# Tuning a nanobody against a NIPSNAP domain protein

The target is a NIPSNAP domain-containing protein from a Thorarchaeota archaeon.

Target sequence: MALIMMYKTQIKPDKLEEMDELRGAFMDIYEKHDVDVIGHWRESKTPHISYYMARYDDEDDYTKTVLKLHEDHQYRELTARLNEIRTDFEATRLTPV

Starting nanobody, numbered sequentially along the chain: QVQLVESGGGSVQAGGSLRLSCAASGYDIGVYDMAWFRQAPGKGDERVAVIFPFVDSTNYADSVKGRFTISQDNAKNTVYLQMNSLKPEDTALYYCASLGPDPAGTGLSNWGQGTQVTVSS

Computed backbone of the complex, before any changes:
């Protein structure tokens, strides 16, 4: 059964440019690992709050993908950079409709 | 002020058992994929076990399958690693981390804490 993960990230408001650079770099890593990213969004009135969603074919696809990403040294470095500017993070599993 | 504090390490003879604990504060472990890693001297990190709460599953490195069990207690905000049938090659500094956007697995702080496990033959 397919699953959707939605991630909500809040960053320091003065770090929008850094976040744009990180988002581009993360997309390269996601493409490298065949992650099905549905899209990226930010709140129109509060642009330091953003969302992205990824679709996985099933739970096995999800777990294998998470393990692959974490083994990627560049992914871990990008995550460390994100953590320096991030102030909040939420993850939610969604059911397709 | 996110913190992960590992405990339960020590010295044991080959064939022995230890239970490691990773107590979290500052975030709820139930919404993150959590892992145990180990680092032997002069080597890079090895991911030993992972627990995936969103899909109710676990994953293990081949070298520890059947001997180690990862679990969690959300009420105590704690992840455990039960280690049975220990071998000298299991000797390492063990630490836990989230696989999400936590800084675990990066920088010097990943090596400065943890709990030492030493297995003698």
């Amino acid at each position: 059964m397919a699953l959707i993960m939605m991630y909500k990230t809040q960053i320091k408001p003065d770090k929008l440019e850094e976040m744009d650079e990180l988002r581009g770099a993360f997309m390269d890593i996601y493409e490298k690992h065949d992650v099905d990213v549905i899209g990226h969004w930010r709140e129109s009135k509060t642009p330091h709050i953003s969302y992205y969603m990824a679709r996985y074919d099933d739970e096995d696809d999800y777990t294998k993908t998470v393990l692959k990403l974490h083994e990627d040294h560049q992914y871990r470095e990008l995550t460390a950079r994100l953590n320096e500017i991030r102030t909040d993070f939420e993850a939610t599993r969604l059911t397709p409709v | 002020q996110v913190q992960l504090v590992e405990s339960g390490g020590g010295s044991v003879q080959a064939g022995g058992s230890l239970r490691l604990s990773c107590a979290a504060s500052g975030y709820d472990i139930g919404v993150y994929d959590m892992a145990w890693f180990r680092q032997a001297p002069g080597k890079g990190d090895e991911r030993v076990a992972v627990i995936f709460p969103f899909v109710d599953s676990t994953n293990y490195a081949d070298s520890v399958k059947g001997r180690f069990t990862i679990s969690q207690d959300n009420a105590k905000n704690t992840v455990y690693l039960q280690m049975n049938s220990l071998k000298p090659e299991d000797t390492a500094l063990y630490y836990c981390a989230s696989l999400g956007p936590d800084p675990a697995g990066t920088g010097l702080s990943n090596w400065g804490q943890g709990t030492q496990v030493t297995v003698s033959s």

Every structure and binding outcome here came from computation, not from an experiment.

## Round 1: F52G

F52G ranked far worse than the starting design. The binder's F52, in CDR2, had rested against the target's helical residues T63, V66 and L67. Glycine left no side chain to cover that largely nonpolar patch, which may explain why no reliable pose emerged.

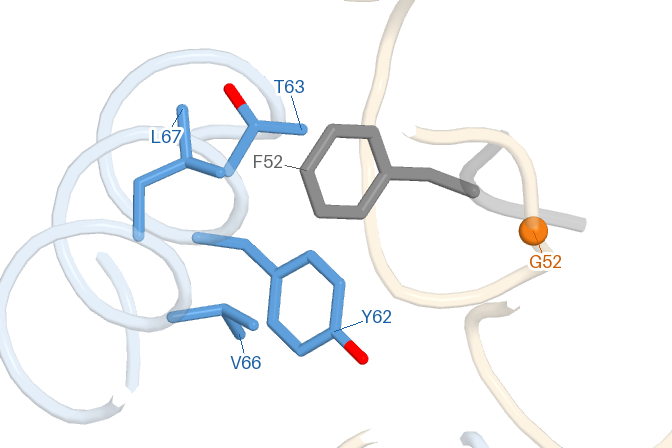
F52G laid onto the earlier pose near Y62, T63, V66 and L67, with the old side chain gray, the new residue orange and target residues blue. These views use one predicted model apiece and draw its polar contacts as dashes; the text follows the consensus of the predictions, so the two can differ.

## Round 2: F54Y + S98T + P103D

F54Y + S98T + P103D came out behind in the prediction. The binder's F54 had packed against the target's M5, A91 and R93, while S98 only grazed H70 and P103 made no lasting contact. Tyrosine's hydroxyl may have suited that site poorly, but with the pose uncertain and the substitutions combined, the cause was unclear.

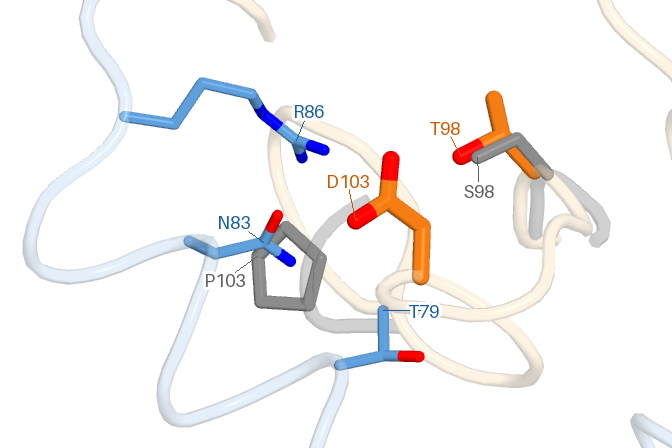
P103D and S98T laid onto the earlier pose, with target T79, N83 and R86.

## Round 3: F52I

F52I was predicted to diminish binding sharply. The complex could not be placed with confidence, although isoleucine is also hydrophobic. Together with the glycine result, this suggested that the target's T63, V66 and L67 favored a broad, flat ring.

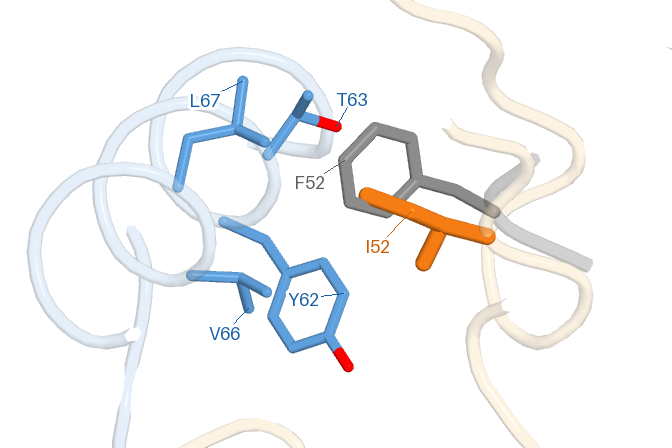
F52I beside target Y62, T63, V66 and L67.

## Round 4: D33T

With D33T, predicted binding was essentially unchanged. The CDR1 aspartate had packed against the target's Y62 and hydrogen-bonded to it. Threonine touched V66 instead, while the backbone of the binder's P53 picked up a hydrogen bond to Y62, perhaps compensating. The starting design remained the running best.

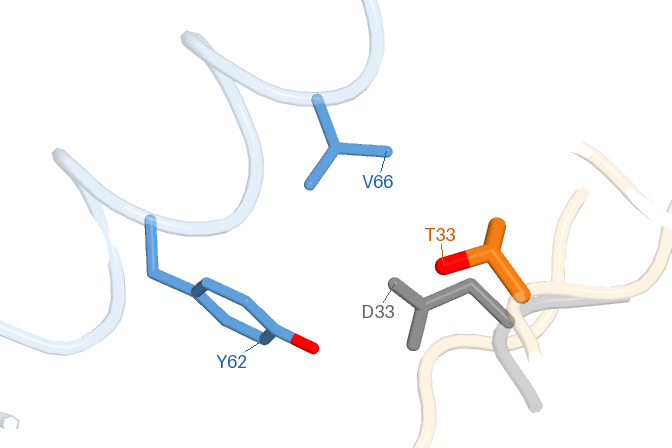
D33T with target Y62 and V66.

## Round 5: D102Y

D102Y ranked better and became the running best. In CDR3, the aspartate had only brushed the target's R86, whereas tyrosine packed against Y7 and F89. Replacing an underused charge with a ring that could meet other aromatics probably accounted for the gain.

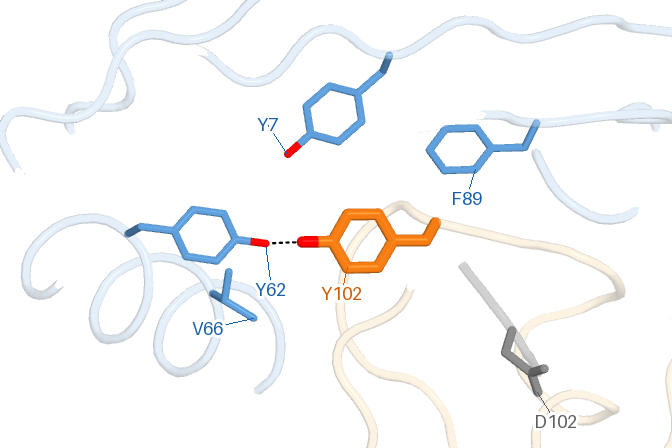
D102Y with target Y7, Y62, V66 and F89, the old binder laid onto the new pose.

## Round 6: D28T + G100P + P101F

D28T + G100P + P101F was predicted to boost binding and was carried forward. Binder position 28 made no stable contact before or after. Positions 100 and 101 had only skimmed the target, but now P100 packed on F89 and its backbone hydrogen-bonded to R86. F101 lay against R86 and F89, with a backbone hydrogen bond to N83.

The pose shifted, giving the binder's Y32 a hydrogen bond to the F89 backbone, while its F37 left H70 and its P103 lost a backbone bond to R86. Proline may have stiffened CDR3 usefully, though no substitution was tested alone.

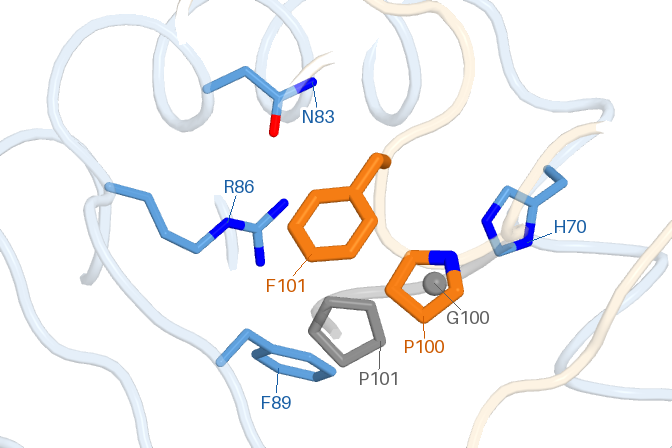
P101F and G100P with target H70, N83, R86 and F89, the old binder laid onto the new pose.

## Round 7: N59L

N59L fell far behind the running best in the prediction. The binder's N59, in CDR2, had packed against the target's L67, so leucine might seem a natural partner. Yet no dependable pose was found, and the contacts did not explain the loss.

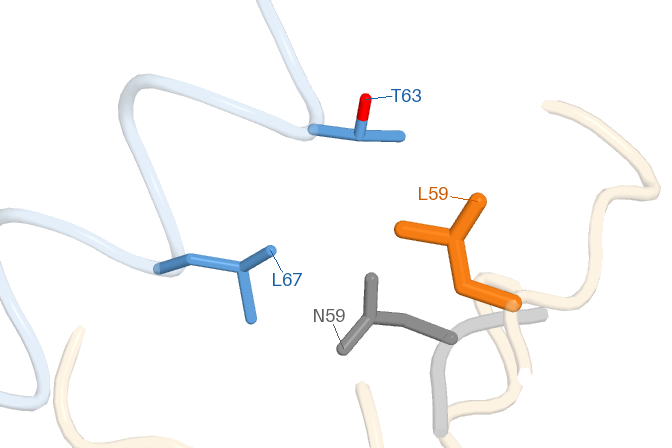
N59L near target T63 and L67.

## Round 8: Y32N + P103I

Y32N + P103I was computed to be unfavorable. The binder's Y32 had both packed on the target's F89 and hydrogen-bonded to its backbone, but the shorter asparagine scarcely reached it. Position 103 made only glancing contacts as either residue, so losing the tyrosine was the likelier cause.

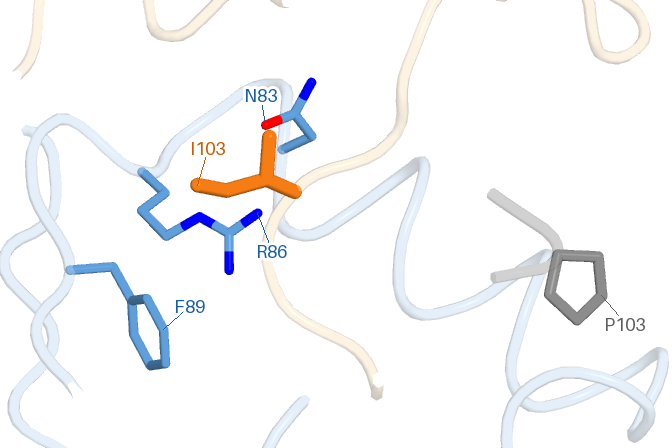
P103I with target N83, R86 and F89, the old binder laid onto the new pose.

## Round 9: D33L + V55Y + L108V

Predicted binding was greatly reduced by D33L + V55Y + L108V. The binder's D33 and V55 had both contacted the target's Y62, with V55 also touching E59. In a shifted pose, L33 met H70 and the bulky Y55 moved to T92 and R93, while position 108 still had no steady partner.

Despite new contacts elsewhere in CDR2, the binder's Y32 lost F89 and its F54 lost M5. The larger side chains may have fitted poorly around Y62.

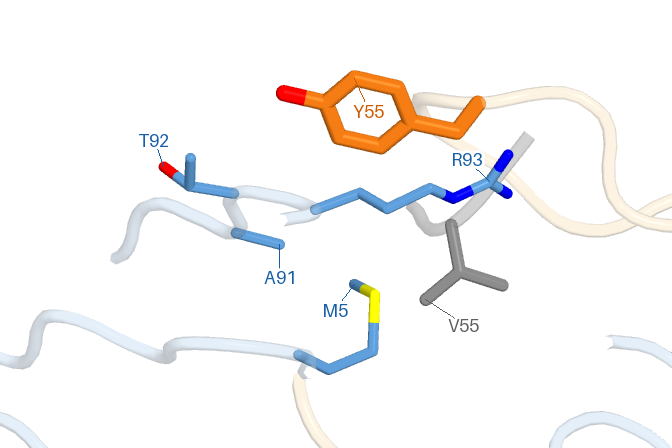
V55Y with target M5, A91, T92 and R93, the old binder laid onto the new pose.

## Round 10: F54L + S57K

F54L + S57K came out ahead in the prediction and became the running best. In CDR2, leucine kept phenylalanine's packing on the target's M5, A91 and R93 and its backbone hydrogen bond to R93, giving up only T92. Serine had hardly touched T63, whereas lysine packed against it and formed a salt bridge with D60. That charge pairing was a plausible source of the gain, although the substitutions were never separated.

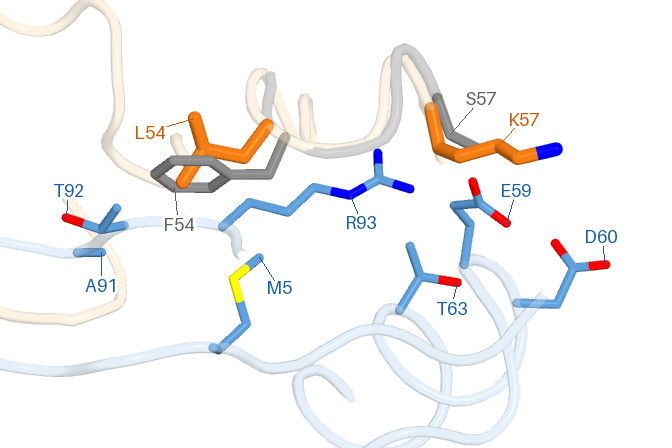
F54L and S57K with target M5, D60, T63, A91 and R93.

## Round 11: L99F + P100G + L108A

L99F + P100G + L108A ranked much worse. The binder's L99 had packed on the target's H70 and hydrogen-bonded to it through the backbone. Phenylalanine contacted Y7, V66 and Y75 instead. G100 kept the backbone bond to R86 but lost proline's packing on F89, and position 108 remained uninvolved. New contacts from the binder's Y32 and Y102 were not enough, perhaps because CDR3 had lost its close fit.

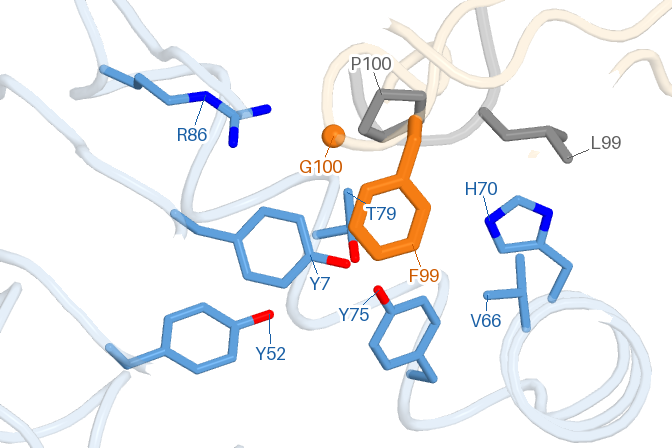
L99F and P100G with target Y7, V66, H70, Y75 and R86.

## Round 12: L99I + F101A + S109D

L99I + F101A + S109D was computed to be strongly unfavorable. The binder's I99 still packed on the target's H70, but without the backbone hydrogen bond. F101 touched the target only lightly in the running best, as did A101 and D109 here. The pose moved, bringing the binder's F37 back to H70 but taking P100 from R86 and F89 to Y75, a displacement that may have been costly.

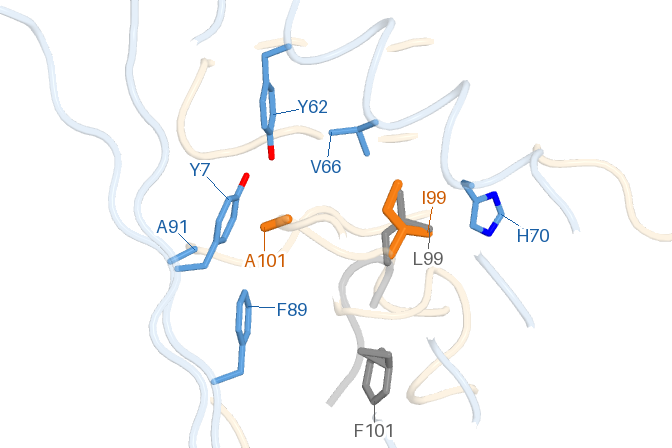
F101A and L99I with target Y7, Y62, V66, H70 and F89, the old binder laid onto the new pose.

## Round 13: L99I

L99I alone ranked worse. Packing on the target's H70 survived, but the backbone hydrogen bond again disappeared, possibly because isoleucine branches close to the main chain. The drop was smaller than in round 12, suggesting that F101A, S109D or both had added to that loss.

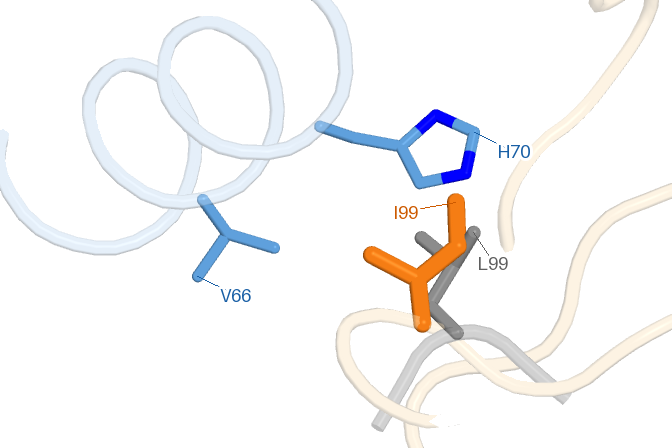
L99I beside target V66 and H70.

## Round 14: V31I + F101Y

V31I + F101Y came out far behind in the prediction. Both binder positions made only faint contacts before and after, 31 near the target's A91 and 101 near T79. However, the backbone hydrogen bonds from the binder's L99 to H70 and P100 to R86 vanished. Even small additions could apparently disturb how CDR3 sat.

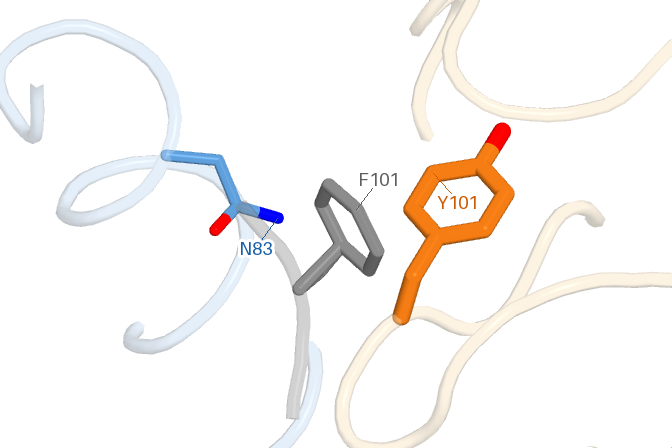
F101Y near target N83, the old binder laid onto the new pose.

## Round 15: F101S + Y102N + G107Y

F101S + Y102N + G107Y was predicted to diminish binding substantially. In a shifted pose, the binder's S101 barely met the target. Positions 102 and 107, neither with a steady contact in the running best, both gained partners: N102 reached the target's Y7, Y75 and F89, and Y107 reached H70 and N83.

Meanwhile, the binder's L99 lost its hydrogen bond to H70, and P100 let go of R86 and F89. Those anchors seemed to matter more than the added contacts.

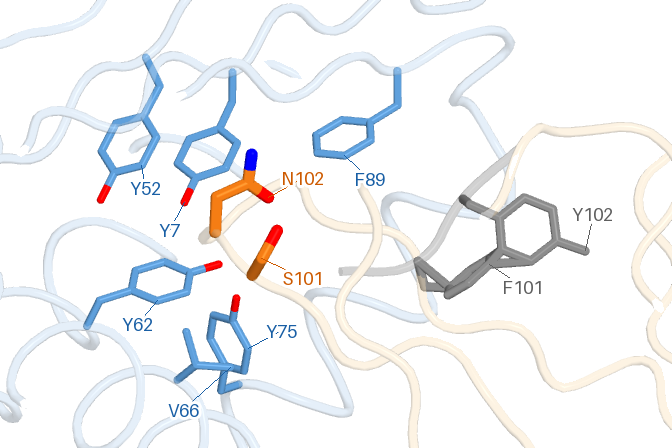
F101S and Y102N with target Y7, Y62, V66, Y75 and F89, the old binder laid onto the new pose.

## Round 16: Y102G

Y102G greatly reduced predicted binding. The binder's Y102 no longer held its round 5 contacts, and glycine only grazed the target's H70. Still, the backbone bond from the binder's P100 to R86 was lost, suggesting that tyrosine helped hold CDR3 in shape.

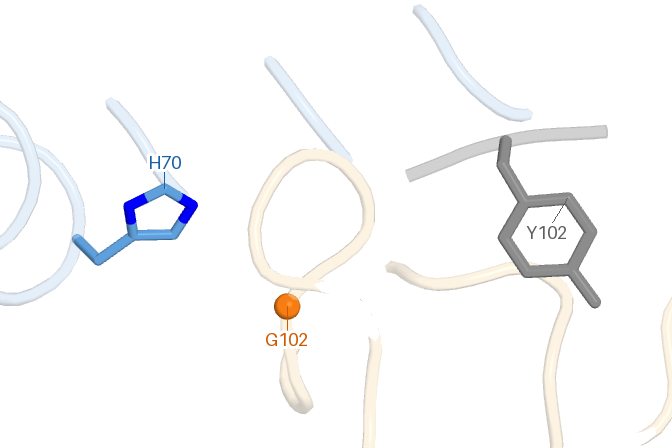
Y102G near target H70, the old binder laid onto the new pose.

## Round 17: D33G + P100S

D33G + P100S ranked far worse. Glycine gave up the binder's contacts with the target's Y62 at position 33, and S100 stayed on F89 but lost the bond to R86. As the pose shifted, the binder's Y32 gained packing on Y7 and lost its hydrogen bond to F89. Both substitutions added flexibility, and either could have loosened the interface.

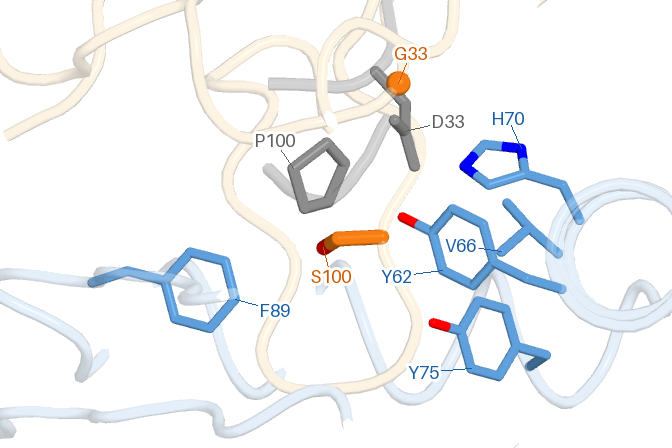
P100S and D33G with target Y62, V66, H70, Y75 and F89.

## What this target wants

The best design came from round 10 and carried D28T + F54L + S57K + G100P + P101F + D102Y. It ranked far better than the start, with a confidently predicted interface.

Final sequence: QVQLVESGGGSVQAGGSLRLSCAASGYTIGVYDMAWFRQAPGKGDERVAVIFPLVDKTNYADSVKGRFTISQDNAKNTVYLQMNSLKPEDTALYYCASLPFYPAGTGLSNWGQGTQVTVSS

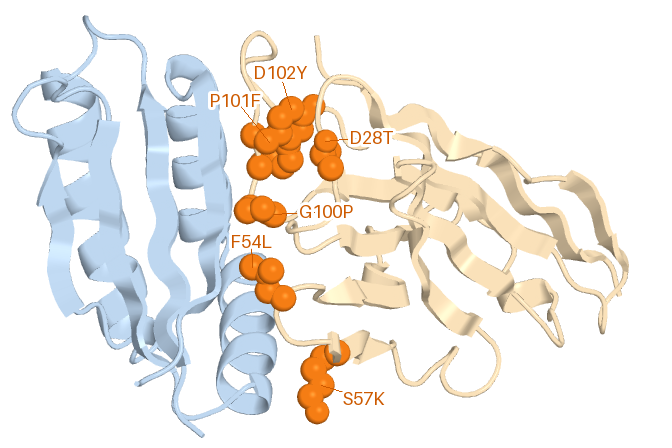
The final complex, with the target pale blue, the binder pale orange and side chains that differ from the start as orange spheres.

Along the target's helical face, the predictions favor an aromatic ring at binder position 52, covering Y62, T63, V66 and L67. Around it, they favor a compact V55 and keeping N59, with aspartate or threonine at 33. The final design also paired binder K57 with target D60 and framework R47 with E71, though neither salt bridge was tested alone.

On the target's strands, the predictions favor a hydrophobic residue at binder position 54 against M5, A91 and R93, and tyrosine at 32 against F89. In CDR3, they favor L99 on H70 and P100 on R86 and F89, with F101 and Y102 apparently supporting the loop.

They disfavor removing the ring at 52 or 102, leucine at 59, isoleucine at 99, and combinations that trade CDR3's backbone hydrogen bonds for contacts elsewhere.